The binder covers a broad surface of a GNAT family acetyltransferase from Enterococcus: strands bearing aromatic and aliphatic side chains, a cluster of glutamates, and a stretch of exposed backbone. It is a 66-residue minibinder with an extended N-terminal segment and three helices.

Target sequence: MIKQGTFYKLEQTFPEESAYTYYGLYRKEQTIQAYIVGYCFDGETLEATIVAPNVGPFFEELVQELEKQAALWGMKEVFLVMDDKQSVGLNYFNRQGIVPAFSEQYLVFQRETYSQALAKLTLLRPQVADLDSLARLLEGTPLPEDLQRTLIYKENNQLLATLRLDHFENEWGIYGFVVTKTQRGRGLGRQVLQSALRMILENSASATIFLEVETENQAALHLYQTEGFQVRNQYNYYQIL

Starting binder: MSLSLTASGKGLSAEARVRRDRFRPFRRGLNEDIFKKLKELYKKNPEKTLAELLKEARKKYGLFFS

In silico complex, binder last:
């Protein structure tokens, strides 16, 4: 038995809903110190999150053991995903001279401080005739279940923008929001966003509206922050394998 | 061709992009409070897998989405 903390893959069960999720338990002396939850989207890259109240004393060991375990799982790349409010991770990586490979921000709409008039573009559900254009705009073929949540904007029978609105309970997530490059500088992104917000607010007056954006996408961040969104969290992706 | 305004997952298949999109809300539900509840559940059910415990925590406390 290893006397130091040991990262165990307690199981990788194969119910279909968790086929891509990896679970780990970091245990030291019969005491659970951390849970690790990872997700592999493509068979090669794992994004892992540490769930622990106080991992400071064991952080370096935990990172090293996670790297070993991910290699045993067959991963070729591993990112440790850390909230920028977790000072332990920040201190460890800073001392090593390691910066995040990339970061994403979670933004939430602040309706109580929003006073602008919302644009009223007509957003449509995609039809069969739109599917080729949609796939080109998204750079990938959308799944049928995603189409039920997809809205498009067209001018002169040309598809110029799309987004997906995922709704559950009292929350709405904006995903897959893409605008054709030929419309850059027109404010189309802003108008489409405002039209989607109008649709959400008319259906769910008190709902939480959120999205995620890479921090390098400064134009998008500027758009959202001028349209009533505030950053709630930043997630840093540190490459450890 | 296109300008993405949300986290894009470029290079991933459409299915992988959606899976990644849905993982973010699940990840946000993982916090210190859920750790304490998982520790309690594990102590009572040491034979259960972490996946089973997470499902119980989600059902019992409503903290995760997938």

All structures and binding effects described here are computed, not measured. Each trial modifies the parent sequence, meaning the best design so far, and its changes are kept only if predicted binding improves.

## Trial 1

Should I expect Gly9 to Glu with Phe35 to Trp to leave binding intact, or alter it? Alter it, for the worse, in the prediction. In helix 2, Trp35 keeps most of phenylalanine's partners but loses target Ala52 and Pro53, while loop residue Glu9 finds no stable partner. The whole binder shifts, and either change could be responsible.

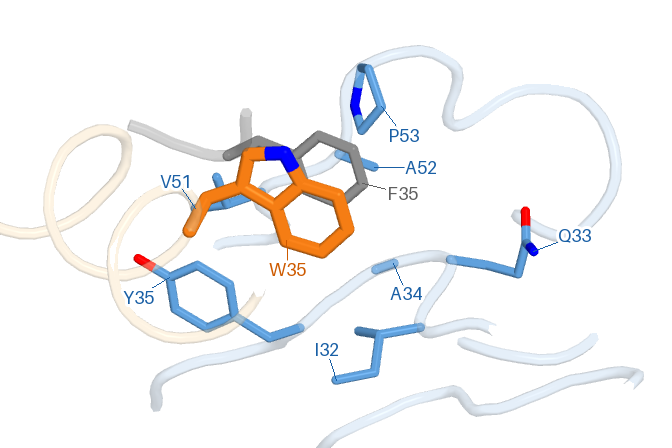
Phe35 to Trp near target Tyr35, Val51 and Pro53, with the old side chain gray, the new orange and target residues blue. In every panel, a dashed line is a polar contact in that particular model; some don't hold up in repeat predictions, and the text doesn't count them.

## Trial 2

Which better describes the Val18 to Ser variant: a stronger binder than the parent sequence, or a weaker one? A stronger one, as modelled. In helix 1, valine lies against the charged target residues Asp146 and Arg164. Serine hydrogen-bonds to Asp146 and touches target Leu143, so a small hydroxyl probably suits this polar spot better. Ser18 is kept.

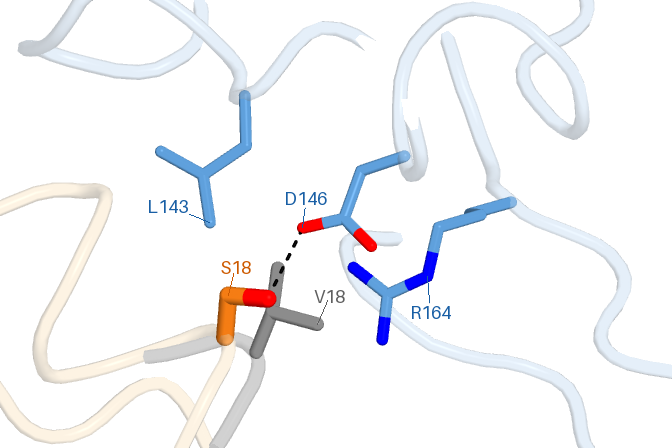
Val18 to Ser near target Leu143, Asp146 and Arg164.

## Trial 3

Could Leu3 to Glu with Phe23 to Trp boost affinity? No, predicted binding stays about level. Binder position 3 keeps its backbone bond to target Val179, which needs no particular side chain. In helix 1, Trp23 adds a hydrogen bond to target Glu47, without net benefit for the pair.

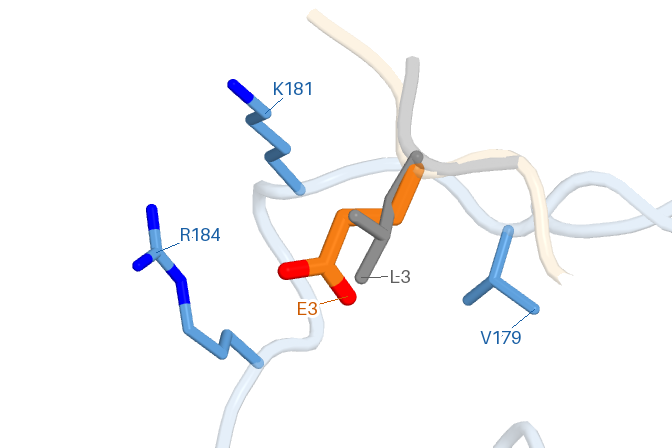
Leu3 to Glu near target Val179, Lys181 and Arg184.

## Trial 4

Consider Ala7 to Thr with Leu30 to Tyr. Do they raise, lower or preserve binding? They are predicted to lower it. Both loop residues gain contacts: Thr7 hydrogen-bonds to target Glu104, and Tyr30 reaches target Tyr35. However, helix 1 loses contacts with target Val37, Tyr39 and Phe41, suggesting that added bulk disturbs its seating.

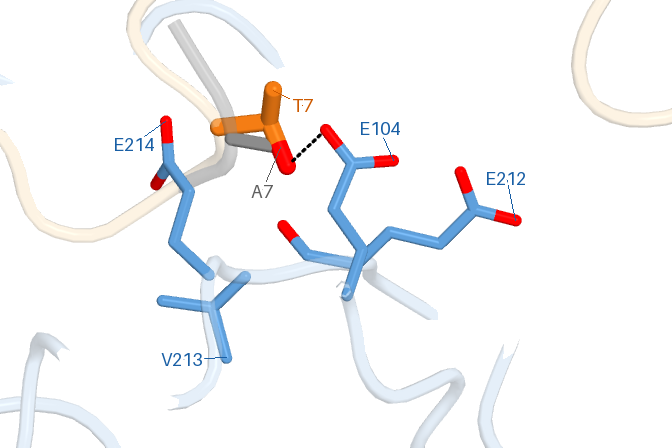
Ala7 to Thr near target Glu104, Glu212 and Glu214.

## Trial 5

What does Thr6 to Leu do to affinity? It lowers the computed affinity. This loop threonine hydrogen-bonds to the backbone of target Gly176 and Phe177, which leucine's side chain cannot do. Neighboring binder residues also lose bonds to target Glu212 and Glu214, so the hydroxyl probably positions the loop.

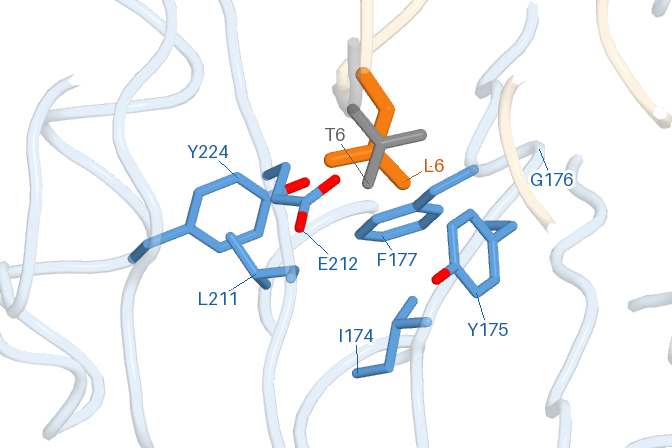
Thr6 to Leu near target Tyr175, Gly176 and Phe177.

## Trial 6

Should I expect Ser18 to Arg with Arg27 to Tyr to leave binding intact? No, predicted binding becomes far worse. In helix 1, Arg18 loses serine's bond to target Asp146. Tyr27 still touches target Thr49 and Val81 but forfeits a salt bridge to Glu47 and a hydrogen bond to Tyr237. Polar losses at both positions may contribute.

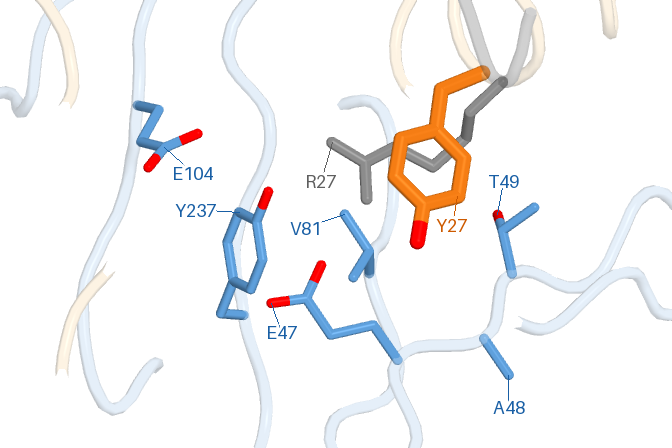
Arg27 to Tyr near target Glu47, Thr49, Val81 and Tyr237.

## Trial 7

Is the variant with Pro25 to Arg and Ile34 to Ser a stronger or weaker binder? Stronger, by prediction. Proline only grazes the target, whereas Arg25 meets target Phe168 and forms a salt bridge with Glu171. Removing proline may also steady helix 1. Ser34, in helix 2, makes little contact, but its share is unknown. Both changes are kept.

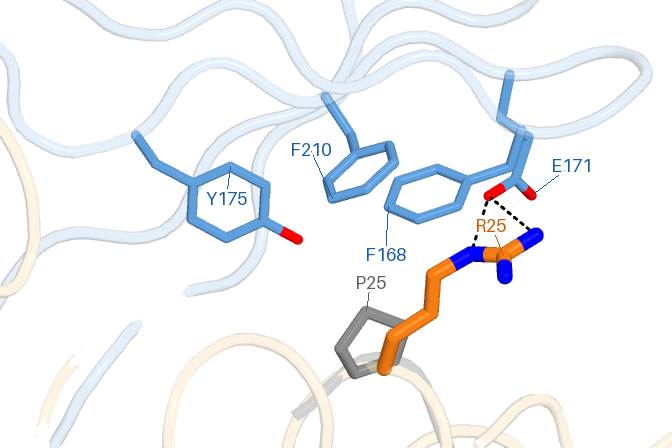
Pro25 to Arg near target Phe168 and Glu171.

## Trial 8

Could Asn31 to Phe boost affinity? No, it is expected to reduce it. Either side chain at this loop position merely brushes target Val51, so local contacts do not explain the result. Elsewhere, helix 2 loses contacts with target Thr31 and Ile32 while other contacts form.

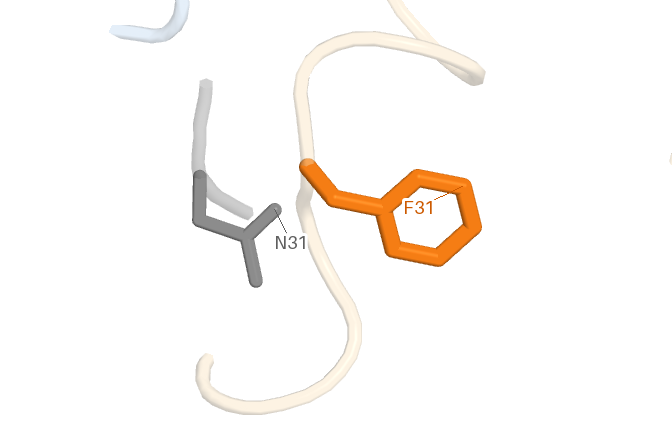
Asn31 to Phe, with no target residue close enough to draw.

## Trial 9

Consider Leu38 to Gly. Does it raise, lower or preserve binding? It lowers modelled binding. Leucine rests against target Tyr35, and glycine has no side chain to fill that space. Its flexibility may also loosen helix 2.

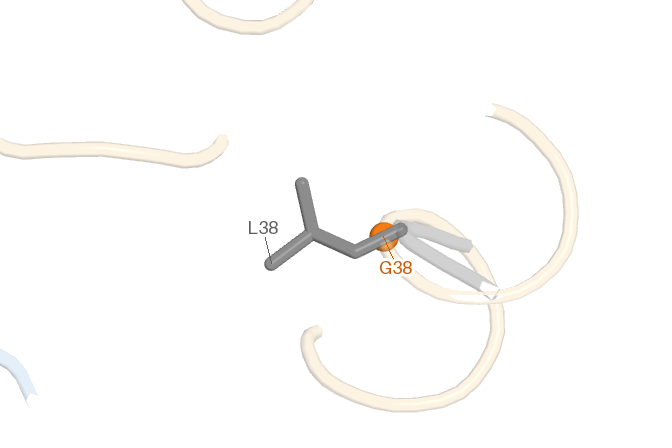
Leu38 to Gly, with the old binder laid onto the new pose and no target residue close enough to draw.

## Trial 10

What does Glu15 to Tyr do to affinity? Nothing meaningful; predicted affinity holds steady. Both side chains reach from helix 1 to target Leu143, a contact that seems to require neither a charge nor a ring.

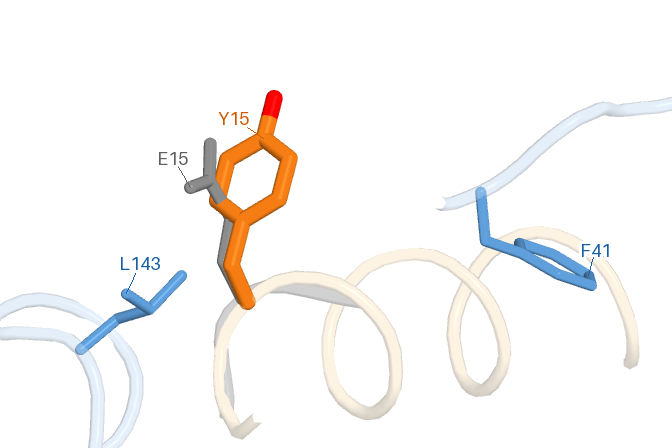
Glu15 to Tyr near target Phe41 and Leu143.

## Trial 11

Should I expect Phe35 to Val with Leu38 to Met to alter binding? Yes, for the worse, as computed. Val35 retains target Val51 and Pro53 but no longer reaches the strand from Ile32 to Tyr35. Met38 trades target Tyr35 for Leu25 and Ile32. Helix 2 thus loses two contacts with that tyrosine, a plausible cause.

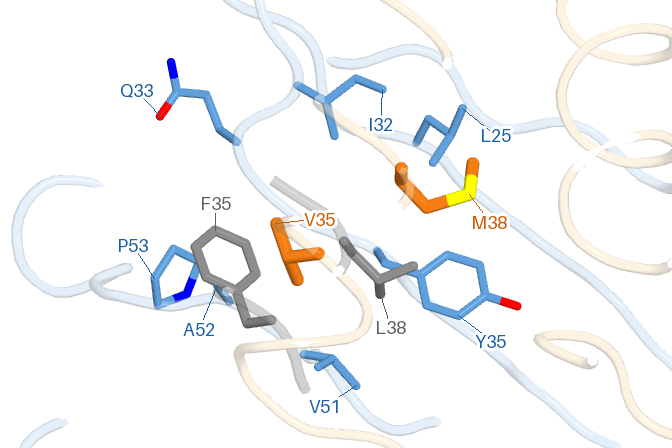
Phe35 to Val and Leu38 to Met near target Ile32, Tyr35 and Val51.

## Trial 12

Which describes the variant with Lys39 to Ser and Ser66 to Phe: stronger or weaker than the parent sequence? It is predicted to be stronger. Position 66, at the binder's C-terminus, previously without a stable partner, now lays a ring against target Thr21 and Tyr39. Ser39, in helix 2, largely gives up target Ile32. The new packing may explain the gain, though neither change is tested alone. Both are kept.

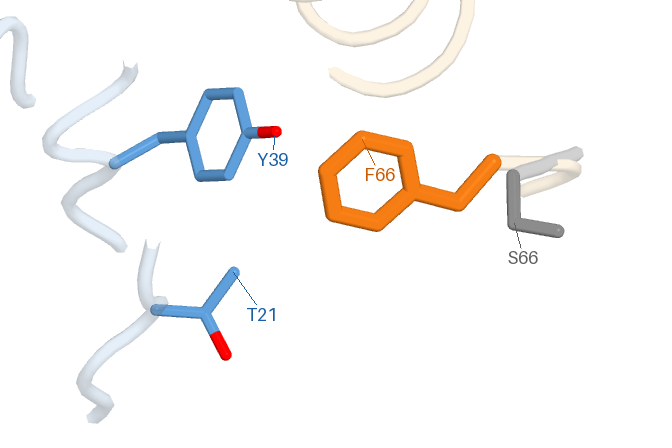
Ser66 to Phe near target Thr21 and Tyr39.

## Trial 13

Could Leu3 to Glu with Ser4 to Phe boost affinity? No, binding is expected to stay about level. Glu3 loses target Arg184, while Phe4 gains target Leu138, Glu139 and Val178. Both strand residues keep their backbone hydrogen bonds, which may matter more than their side chains.

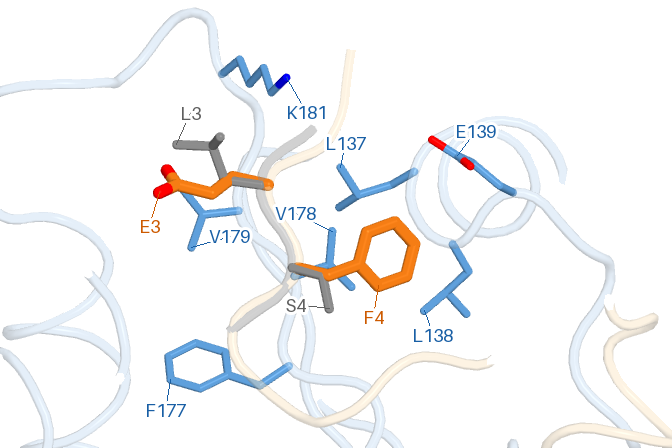
Leu3 to Glu and Ser4 to Phe near target Leu138, Val178, Val179 and Lys181.

## Trial 14

Consider Arg19 to Trp. Does it raise, lower or preserve binding? It lowers predicted binding. From helix 1, arginine hydrogen-bonds to the target's Ser18 and Phe41 backbone and lies against its Ala19, Tyr39 and Phe41. Tryptophan retains only Tyr39, probably because a rigid ring cannot match arginine's reach and multiple donors.

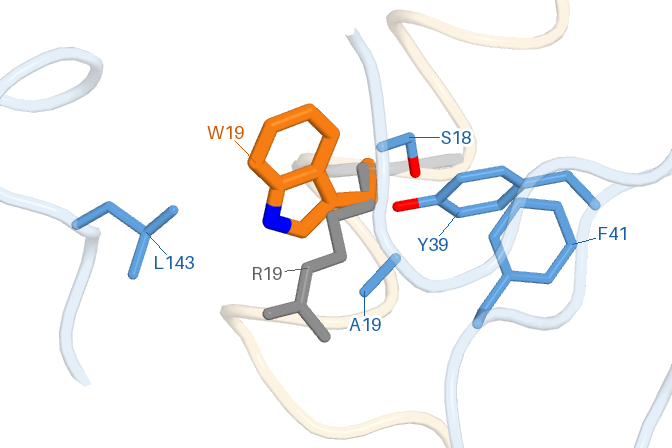
Arg19 to Trp near target Ser18, Tyr39 and Phe41.

## Trial 15

What do Arg20 to Val and Phe66 to Val do to affinity? They lower it in the model. In helix 1, Val20 keeps target Phe41 but loses salt bridges to Glu47 and Glu104 and a hydrogen bond to Tyr237. At the C-terminus, Val66 loses target Thr21 and Tyr39. Either loss could account for the decline.

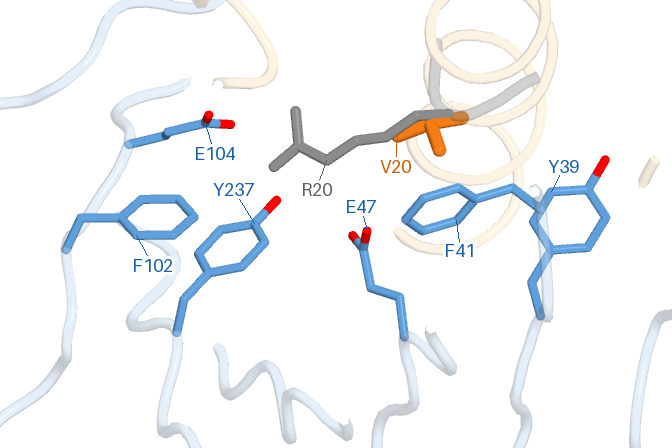
Arg20 to Val near target Glu47, Glu104 and Tyr237.

## Trial 16

Should I expect Thr6 to Tyr with Arg25 to Trp to leave binding intact? No, computed binding worsens. Trp25 spreads beyond target Phe168 to residues including Glu171 and Tyr175, but Tyr6 loses the bonds to the backbone of target Gly176 and Phe177. The similar result with leucine makes binder position 6 the likelier cause.

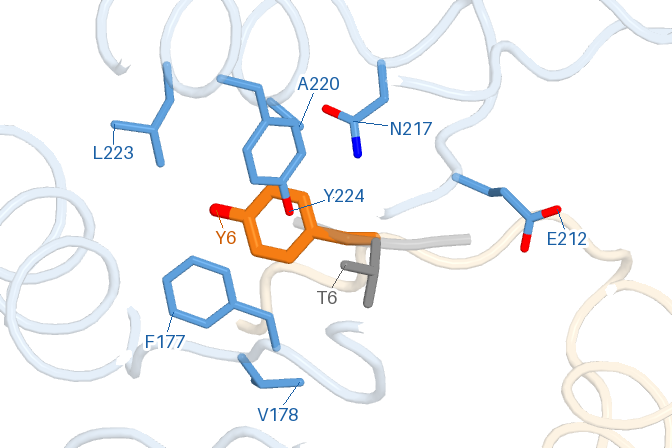
Thr6 to Tyr near target Phe177 and Tyr224.

## Trial 17

Is the variant with Leu5 to Phe and Tyr42 to Phe a stronger or weaker binder? Neither; it is predicted to bind about equally. Loop residue Phe5 keeps its backbone bonds and adds contacts with target Val179 and Leu223. In helix 2, Phe42 replaces a hydrogen bond to target Arg27 with packing and reaches target Leu25. The changes may be neutral or may offset each other.

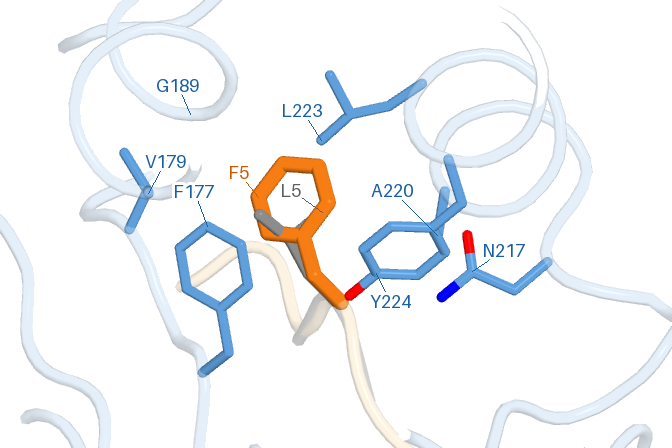
Leu5 to Phe near target Phe177, Val179 and Leu223.

## The resulting design

The best design carries Val18 to Ser, Pro25 to Arg, Ile34 to Ser, Lys39 to Ser and Ser66 to Phe. It is predicted to bind far better than the start, with a confidently modelled interface.

Its sequence: MSLSLTASGKGLSAEARSRRDRFRRFRRGLNEDSFKKLSELYKKNPEKTLAELLKEARKKYGLFFF

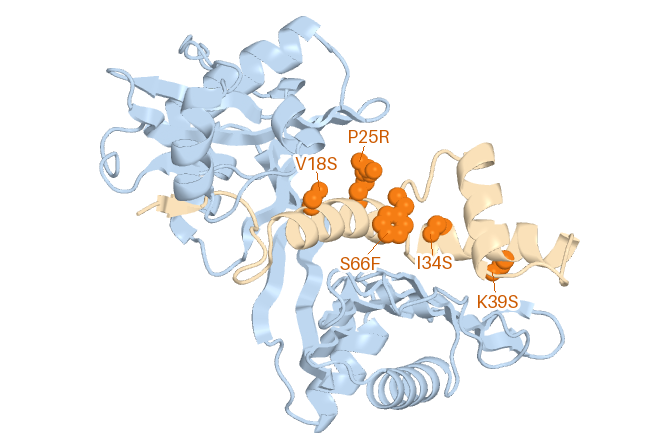
The final complex, with the target pale blue, the binder pale orange and side chains that differ from the start as orange spheres.

The predictions favor an N-terminal segment that pairs with the target's backbone, with threonine at binder position 6. In helix 1 they favor serine at 18 facing target Asp146, arginine at 19 beside target Phe41, and arginines at 20 and 27 facing the acidic patch around target Glu47. Arginine at 25 also appears preferable to proline.

For hydrophobic packing they favor binder Phe35 and Leu38 against target Tyr35, and binder Phe66 against target Tyr39. The evidence for positions 20, 25, 27, 35 and 66 comes only from paired changes.

Binder positions 3, 4, 5, 15, 23 and 42 seem to tolerate the changes tried. The predictions argue against replacing the polar anchors with hydrophobic residues, shrinking the hydrophobic anchors, or adding bulk at loop position 31 or at 7 and 30 together.